Client: A tyrosine near the target's N-terminus sits ringed by binder side chains. The target is a carboxymuconolactone decarboxylase-like domain-containing protein from Pseudomonadota, paired with an 89-residue minibinder.

Target sequence: MIRISYSQVPSKVMDCMIQTENYVSSLTFIDKKIFGLMKTYVSVLNECAYCLDMHYKEARAAGETDLRLYSVGLWREAVYYSAQERAILEWAESVTILQNNGQQQERVFAALSEHFSRDEIAQLTLAVIQINAWNRLVKSFGFEAGLHKVE

Starting design: GKTKISPKELIDALKALADERLDAEAKSVPDDDHAGNDILFDAQAEVYTLARKEGSKLKAAGTDEADLEGLLAKANKILDRYIRRVENQ

Structure prediction before any mutation:
């Protein structure tokens, strides 16, 4: 059930979200398909059905396969993700599920650093934070999953 | 036109168009109508995305009124599509 309707949200709330979204969506050092995969994974981690519906469908439209998308929660076992993709997924997990495990965080950061410079990691981290923010916003407002259409 | 449209003016104009049309449509969408409200949010996000993308392409000198009119027409087509979905659900 929706808790906060369109008319109840000041437009500045959406404007702020879209400003950051435009910045992170403009990043070119990561393939767009990988962003779709990462956003899908974070939405699984946060149990956000609305965002999962959206990002799954958008990733499919961008050329991602069902196999890779529905398997993404099992990326550690599945063989069809590259080392770069695995590093991004693990980083996204570590940014999403915050724990006091400095040794694990250093290992995950080191793996990511094999593929990206520190400034790129900072930008990637903002992209992970952004999908987390969307997950939290739409779950809190009570958006209904299943209705997304790729136009 | 002879008057340049700044990036801020362009963004504000496109957002204002969306706000005006979607606020009017929202009057007929009950607060507990999931599908209707989701469509209104999606429409807002798409036009705000257009506004921010087009605004970020401009240099400080801005653009002309013909470019703004073209973008307003594009935003109206986007809004028309979403509003039809709200009204046809």
């Amino acid at each position: 059930m929706i808790r906060i309707s369109y008319s109840q949200v000041p437009s500045k709330v959406m404007d702020c979200m879209i400003q950051t979204e435009n910045y992170v969506s403009s990043l070119t050092f990561i393939d767009k398909k990988i962003f779709g995969l990462m956003k899908t994974y974070v939405s699984v981690l946060n149990e956000c059905a609305y965002c999962l519906d959206m990002h799954y469908k958008e990733a499919r439209a961008a050329g991602e396969t069902d196999l890779r998308l529905y398997s993404v929660g099992l990326w550690r076992e599945a063989v069809y993700y590259s080392a770069q993709e695995r590093a991004i997924l693990e980083w996204a997990e570590s940014v999403t599920i915050l724990q006091n495990n400095g040794q694990q965080q250093e290992r995950v950061f080191a793996a990511l650093s094999e593929h990206f410079s520190r400034d790129e990691i900072a930008q990637l981290t903002l992209a992970v934070i952004q999908i987390n923010a969307w997950n939290r916003l739409v779950k809190s407002f009570g958006f209904e999953a299943g209705l997304h259409k790729v136009e | 036109g002879k008057t340049k449209i700044s990036p801020k003016e362009l963004i504000d104009a496109l957002k204002a168009l969306a706000d005006e049309r979607l606020d009017a449509e929202a009057k007929s969408v009950p607060d507990d109508d999931h599908a209707g409200n989701d469509i209104l949010f999606d429409a807002q996000a798409e036009v705000y995305t257009l506004a921010r993308k087009e605004g970020s392409k401009l240099k400080a000198a801005g653009t002309d009124e013909a470019d703004l009119e073209g973008l307003l027409a594009k935003a109206n087509k986007i809004l028309d599509r979403y509003i039809r979905r709200v009204e046809n659900q």

Consultant: That is target Tyr6, lodged between binder helices 1 and 2. Every structure and outcome here comes from computation rather than measurement. Each trial modifies the best design so far, the template, and is compared with it.

Client: What does Asp32Asn/Arg85Glu do? Binder Asp32, in a loop, grazes target Ile2, while Arg85 on helix 3 lies near the target's likewise positive Lys149.

Consultant: The variant is expected to bind about as well, so the template stays. Asn32 and Glu85 only brush those same neighbours. Removing the like-charge pairing brings no evident benefit in this combination.

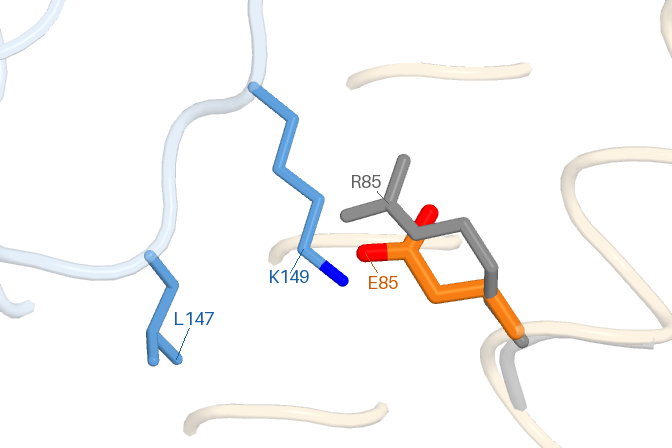
Arg85Glu beside target Leu147 and Lys149, with the old side chain gray, the new one orange and target residues blue. The close-ups each come from a single predicted structure, whose polar contacts are dashed; the description keeps to bonds found in a majority of the models.

Client: And Leu22Ile? This helix 1 leucine rests against target Tyr6.

Consultant: That is expected to be a much weaker binder, with no reliable placement on the target. Isoleucine is just as greasy but branches nearer the backbone, so shape probably matters here.

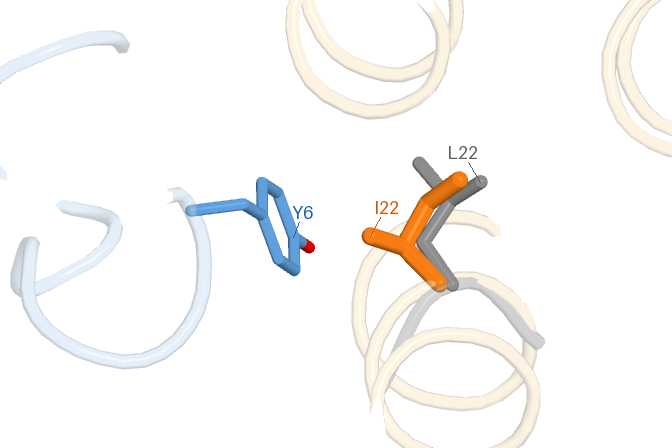
Leu22Ile overlaid on the template's pose, beside target Tyr6.

Client: What about Lys15Leu/Ala26Val, both on helix 1? Binder Lys15 forms a salt bridge with target Asp15, and Ala26 touches target Tyr6.

Consultant: A much weaker binder is expected, and its docking is uncertain. Leucine cannot keep the salt bridge and valine may crowd the tyrosine, but this trial cannot separate the two.

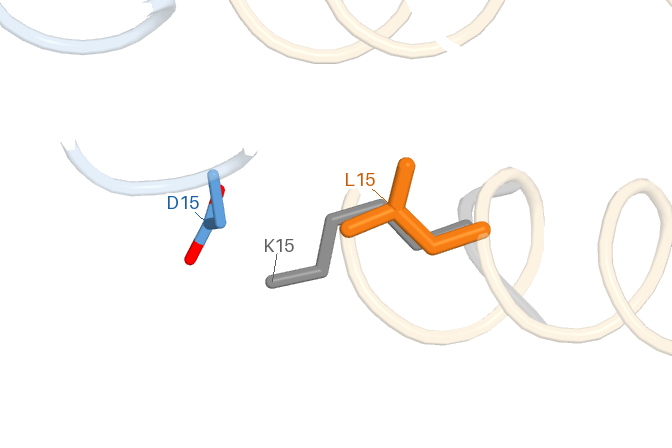
Lys15Leu overlaid on the template's pose, beside target Asp15.

Client: Suppose only that partner of target Asp15 changes, with Lys15Gly?

Consultant: This too is expected to be a far weaker binder, without a dependable pose. Both replacements remove the positive charge, which suggests that the salt bridge matters. Glycine may also loosen the helix.

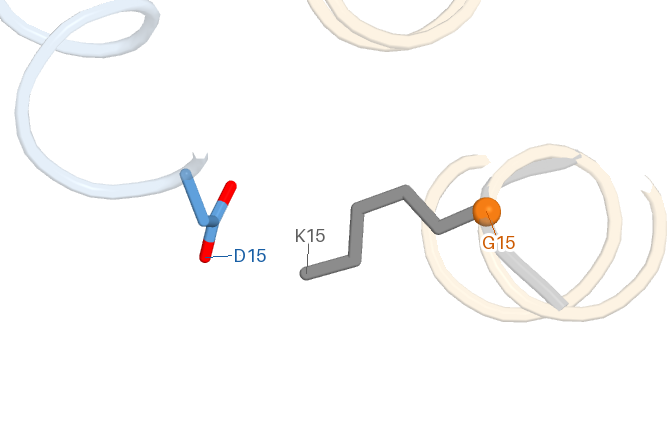
Lys15Gly overlaid on the template's pose, beside target Asp15.

Client: How does Arg52Lys fare? From helix 2, the arginine also pairs with target Asp15 and lies against Gln19 and Asn22.

Consultant: Predicted binding is essentially unchanged, and the template keeps arginine. Lysine retains the salt bridge, touches target Ile18 and hydrogen-bonds to Gln19, so it seems to do an equivalent job.

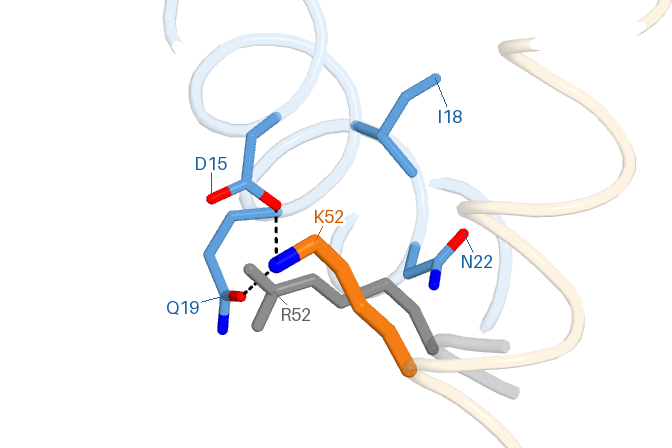
Arg52Lys with target Asp15, Ile18, Gln19 and Asn22.

Client: What happens with Leu22Trp, at the leucine bordering target Tyr6?

Consultant: It is expected to be a much weaker binder. No trustworthy complex emerges, plausibly because the bulky indole cannot fit where leucine does.

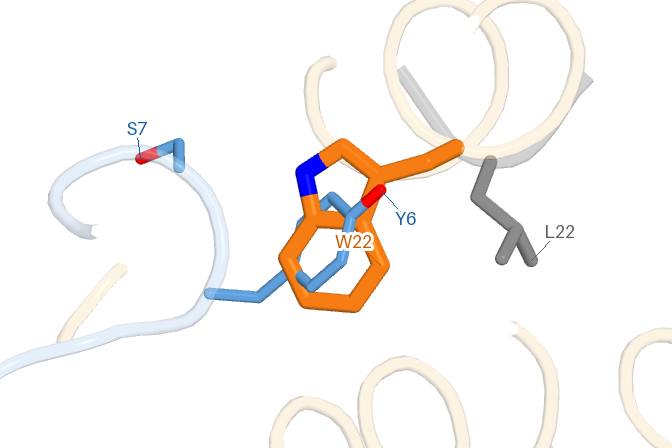
Leu22Trp overlaid on the template's pose, near target Tyr6 and Ser7.

Client: And Phe41Arg? This helix 2 ring nestles among target Ser5, Tyr6, Val9, Met14 and Phe143.

Consultant: The prediction is a far weaker binder with no settled position. That pocket is mostly nonpolar, and burying a charge there without a partner is probably costly.

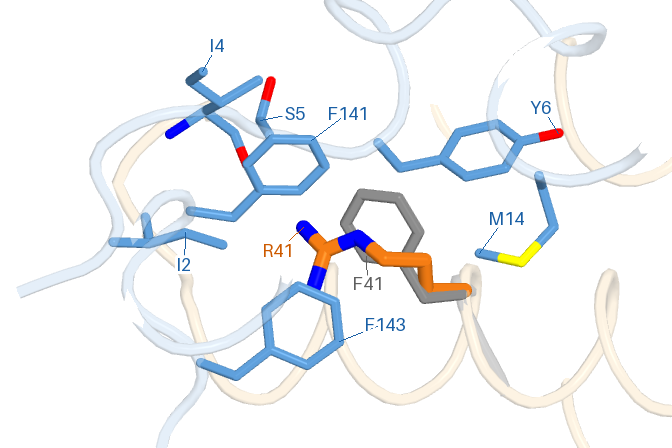
Phe41Arg overlaid on the template's pose, with target residues including Tyr6, Met14, Phe141 and Phe143.

Client: What of Asp38Gln? The aspartate, on helix 2, only skims target Ile2, Tyr50, Phe143 and Glu144.

Consultant: This is expected to be a much stronger binder, and it becomes the template. Gln38 settles against target Tyr50, Phe143, Glu144 and Leu147, and hydrogen-bonds to the Glu144 backbone. The likely reason is that glutamine reaches farther, can donate a hydrogen bond and removes a negative charge near the glutamate. Elsewhere, binder Ser56 gains a hydrogen bond to target Asn22, while binder Asp31 loses one to Ser7.

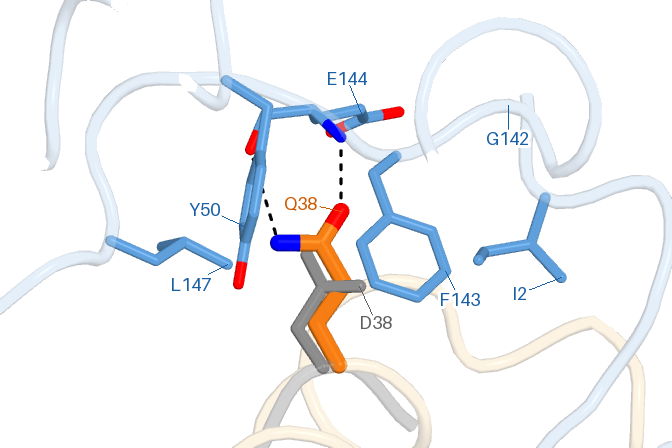
Asp38Gln with target residues including Tyr50, Phe143, Glu144 and Leu147.

Client: On that template, what does Phe41Leu do? The ring now contacts target Tyr6, Val9, Met14, Phe141 and Phe143.

Consultant: It is expected to give a much weaker binder. Leucine keeps Tyr6, Val9 and Phe143 but loses Met14 and Phe141. Taken with the arginine result, this suggests the pocket needs a side chain both large and nonpolar.

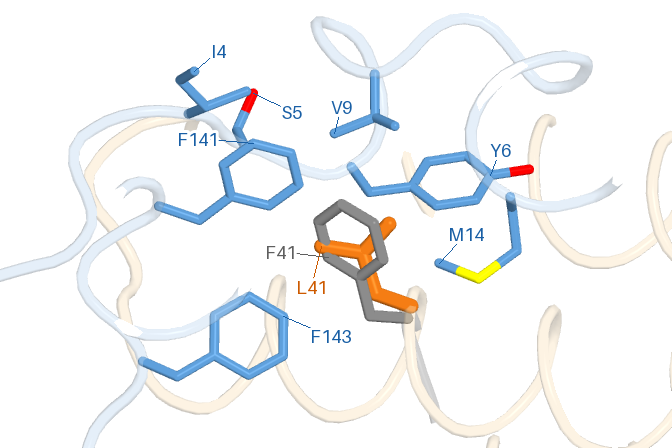
Phe41Leu with target residues including Tyr6, Val9, Met14, Phe141 and Phe143.

Client: How about His34Thr? Early in helix 2, the histidine touches target Met1, Ile2 and Glu144 and hydrogen-bonds to the Ile2 backbone.

Consultant: A stronger binder is expected, so the swap joins the template. Threonine gives up Met1 but keeps the other contacts, including the hydrogen bond. Binder Asp31 regains its bond to target Ser7, and binder Asn37 meets Ile2. Perhaps the smaller side chain lets its neighbours sit closer.

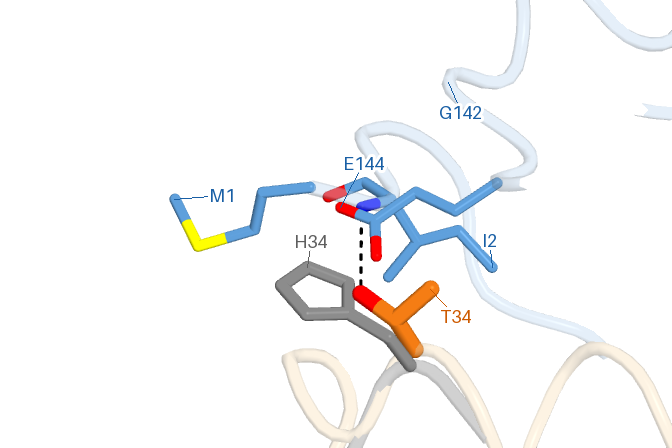
His34Thr with target Met1, Ile2, Gly142 and Glu144.

Client: And Arg52Tyr? The arginine currently bridges to target Asp15 and leans on Ile18, Gln19 and Asn22.

Consultant: It is expected to be neither a stronger nor a weaker binder, so arginine stays. Tyrosine hydrogen-bonds to Asp15 and Gln19 and still reaches Asn22. A long polar side chain apparently suffices here, charged or not.

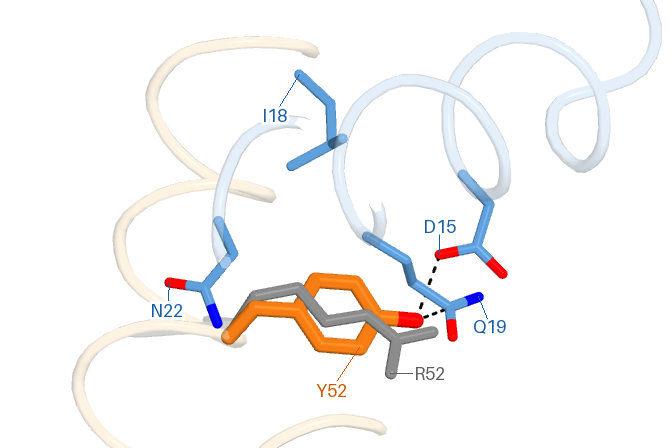
Arg52Tyr with target Asp15, Ile18, Gln19 and Asn22.

Client: What comes of Thr49Met/Lys53Gln on helix 2? Thr49 has only glancing contact with target Ile18, as Lys53 does with target Asn22.

Consultant: The pair is expected to make a stronger binder, and both swaps are carried forward. Met49 lies across target Ile18, Glu21 and Asn22, while Gln53 remains peripheral. Binder Phe41 also picks up target Val138. Methionine's longer reach is a plausible explanation, but neither swap is tested alone.

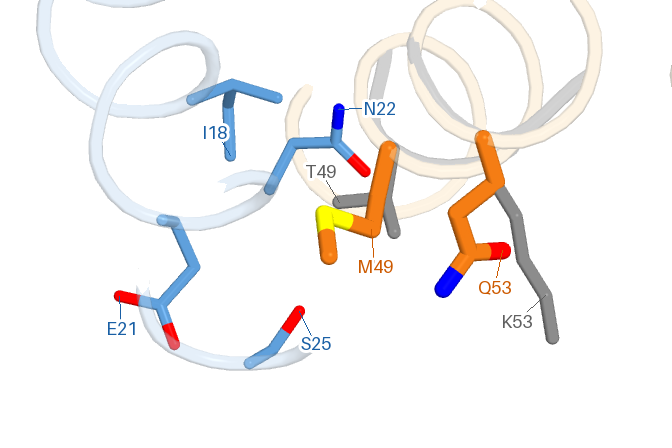
Thr49Met/Lys53Gln with target Ile18, Glu21, Asn22 and Ser25.

Client: What about Glu46Lys? That helix 2 glutamate has no consistent partner on the target.

Consultant: Expected binding stays about level, and the template is unchanged. Lysine just grazes target Glu151, probably too loosely for the opposite charges to help.

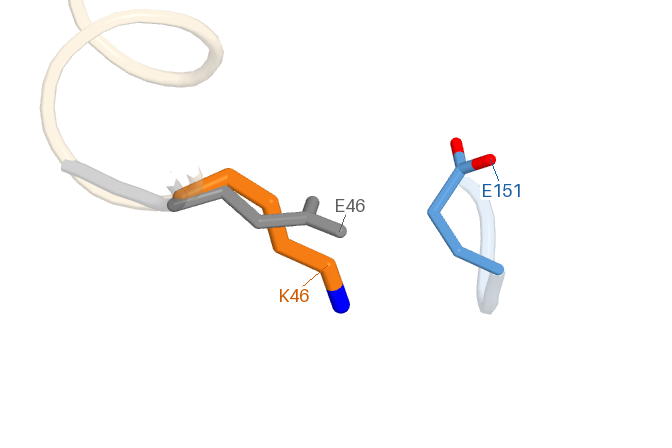
Glu46Lys beside target Glu151.

Client: And Asp19Thr/Leu22Lys on helix 1? Binder Asp19 brushes target Ser11, and Leu22 flanks target Tyr6.

Consultant: That variant is expected to be a far weaker binder, and it cannot be placed reliably. Losing the leucine could account for this, given the single swaps there, though Thr19's share is unknown.

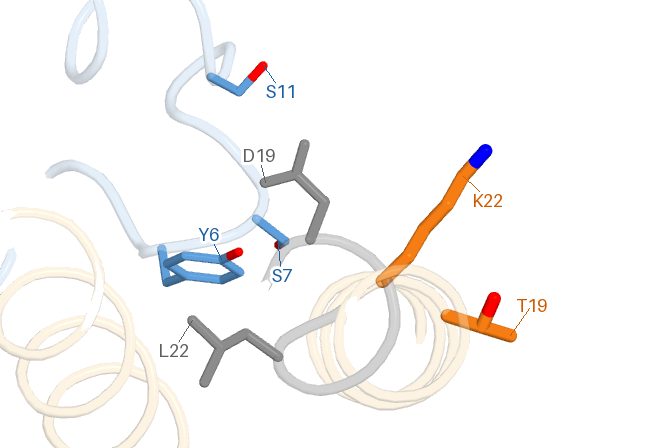
Asp19Thr/Leu22Lys overlaid on the template's pose, near target Tyr6, Ser7 and Ser11.

Client: How does Leu22Pro/Asp23Glu do? Both binder residues meet target Tyr6, the aspartate through a hydrogen bond.

Consultant: A much weaker binder is expected, with no clear docking arrangement. Proline tends to disrupt helices, and the longer glutamate may misplace the hydrogen bond. Either could contribute.

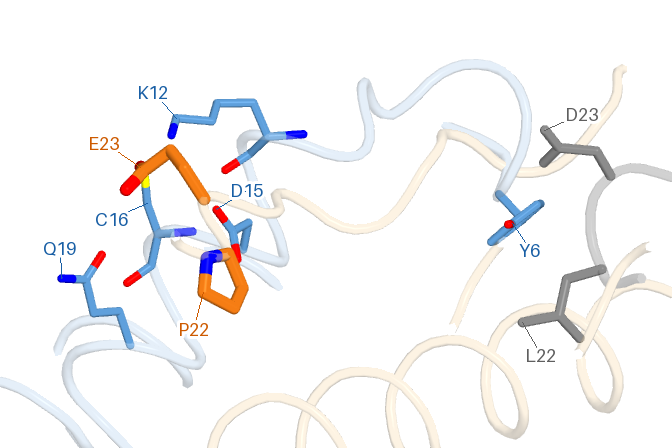
Leu22Pro/Asp23Glu overlaid on the template's pose, with target residues including Tyr6 and Asp15.

Client: What does Tyr48Thr do? This helix 2 tyrosine spans target Met14, Asp15 and Ile18.

Consultant: It is expected to be a weaker binder. Threonine reaches only Ile18, and binder Phe41 loses target Val138. The short side chain presumably covers too little of the target helix.

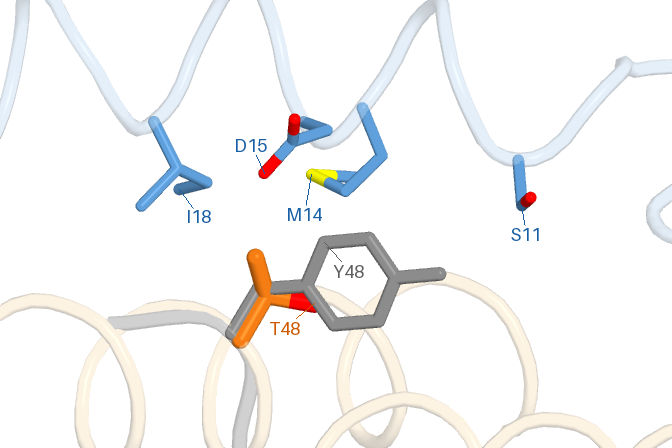
Tyr48Thr with target Ser11, Met14, Asp15 and Ile18.

Client: And Leu22Phe/Ala26Ile, at two binder positions that press against target Tyr6?

Consultant: The expectation is a much weaker binder, with its pose unresolved. Enlarging both side chains may overfill the space around the tyrosine, although their effects cannot be separated.

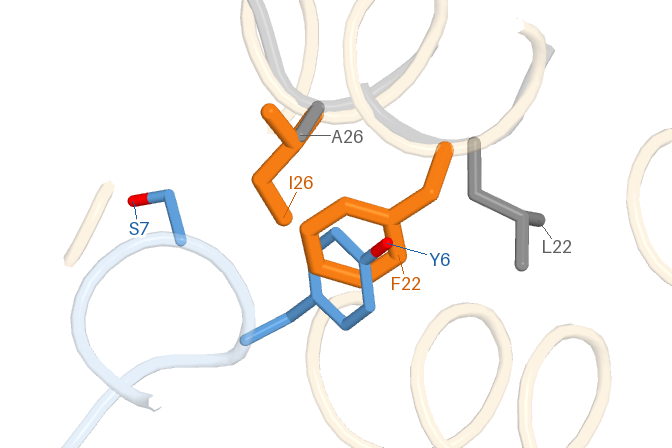
Leu22Phe/Ala26Ile overlaid on the template's pose, near target Tyr6 and Ser7.

Client: Which design comes out best overall?

Consultant: The one carrying His34Thr/Asp38Gln/Thr49Met/Lys53Gln. It is expected to be a much stronger binder than the start, and its interface is predicted with confidence.

Final sequence: GKTKISPKELIDALKALADERLDAEAKSVPDDDTAGNQILFDAQAEVYMLARQEGSKLKAAGTDEADLEGLLAKANKILDRYIRRVENQ

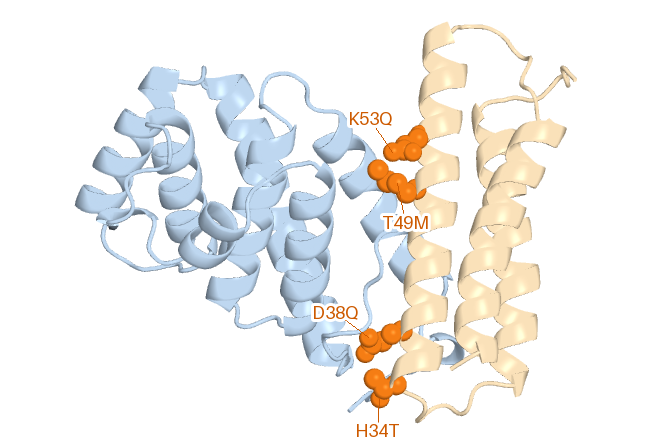
The whole final complex, with the target pale blue, the binder pale orange and side chains that differ from the start as orange spheres.

Client: So what does this target want from a binder?

Consultant: The predictions favor a close fit around target Tyr6, supplied by binder Leu22, Asp23 and Ala26, though only the leucine is tested alone. They also favor a positive side chain at binder position 15, facing target Asp15.

Along binder helix 2, they favor a compact hydrogen-bonding threonine at 34, a neutral glutamine at 38 that reaches the target backbone, and aromatic rings at 41 and 48 around target Met14. Methionine at 49 is favored together with glutamine at 53. Position 52 accepts arginine, lysine or tyrosine, and the charge reversals at 46 and 85 show no clear predicted benefit.

The swaps to avoid are those that reshape binder Leu22, strip the charge from Lys15, shrink either aromatic ring or put a charge into the nonpolar pocket that holds Phe41.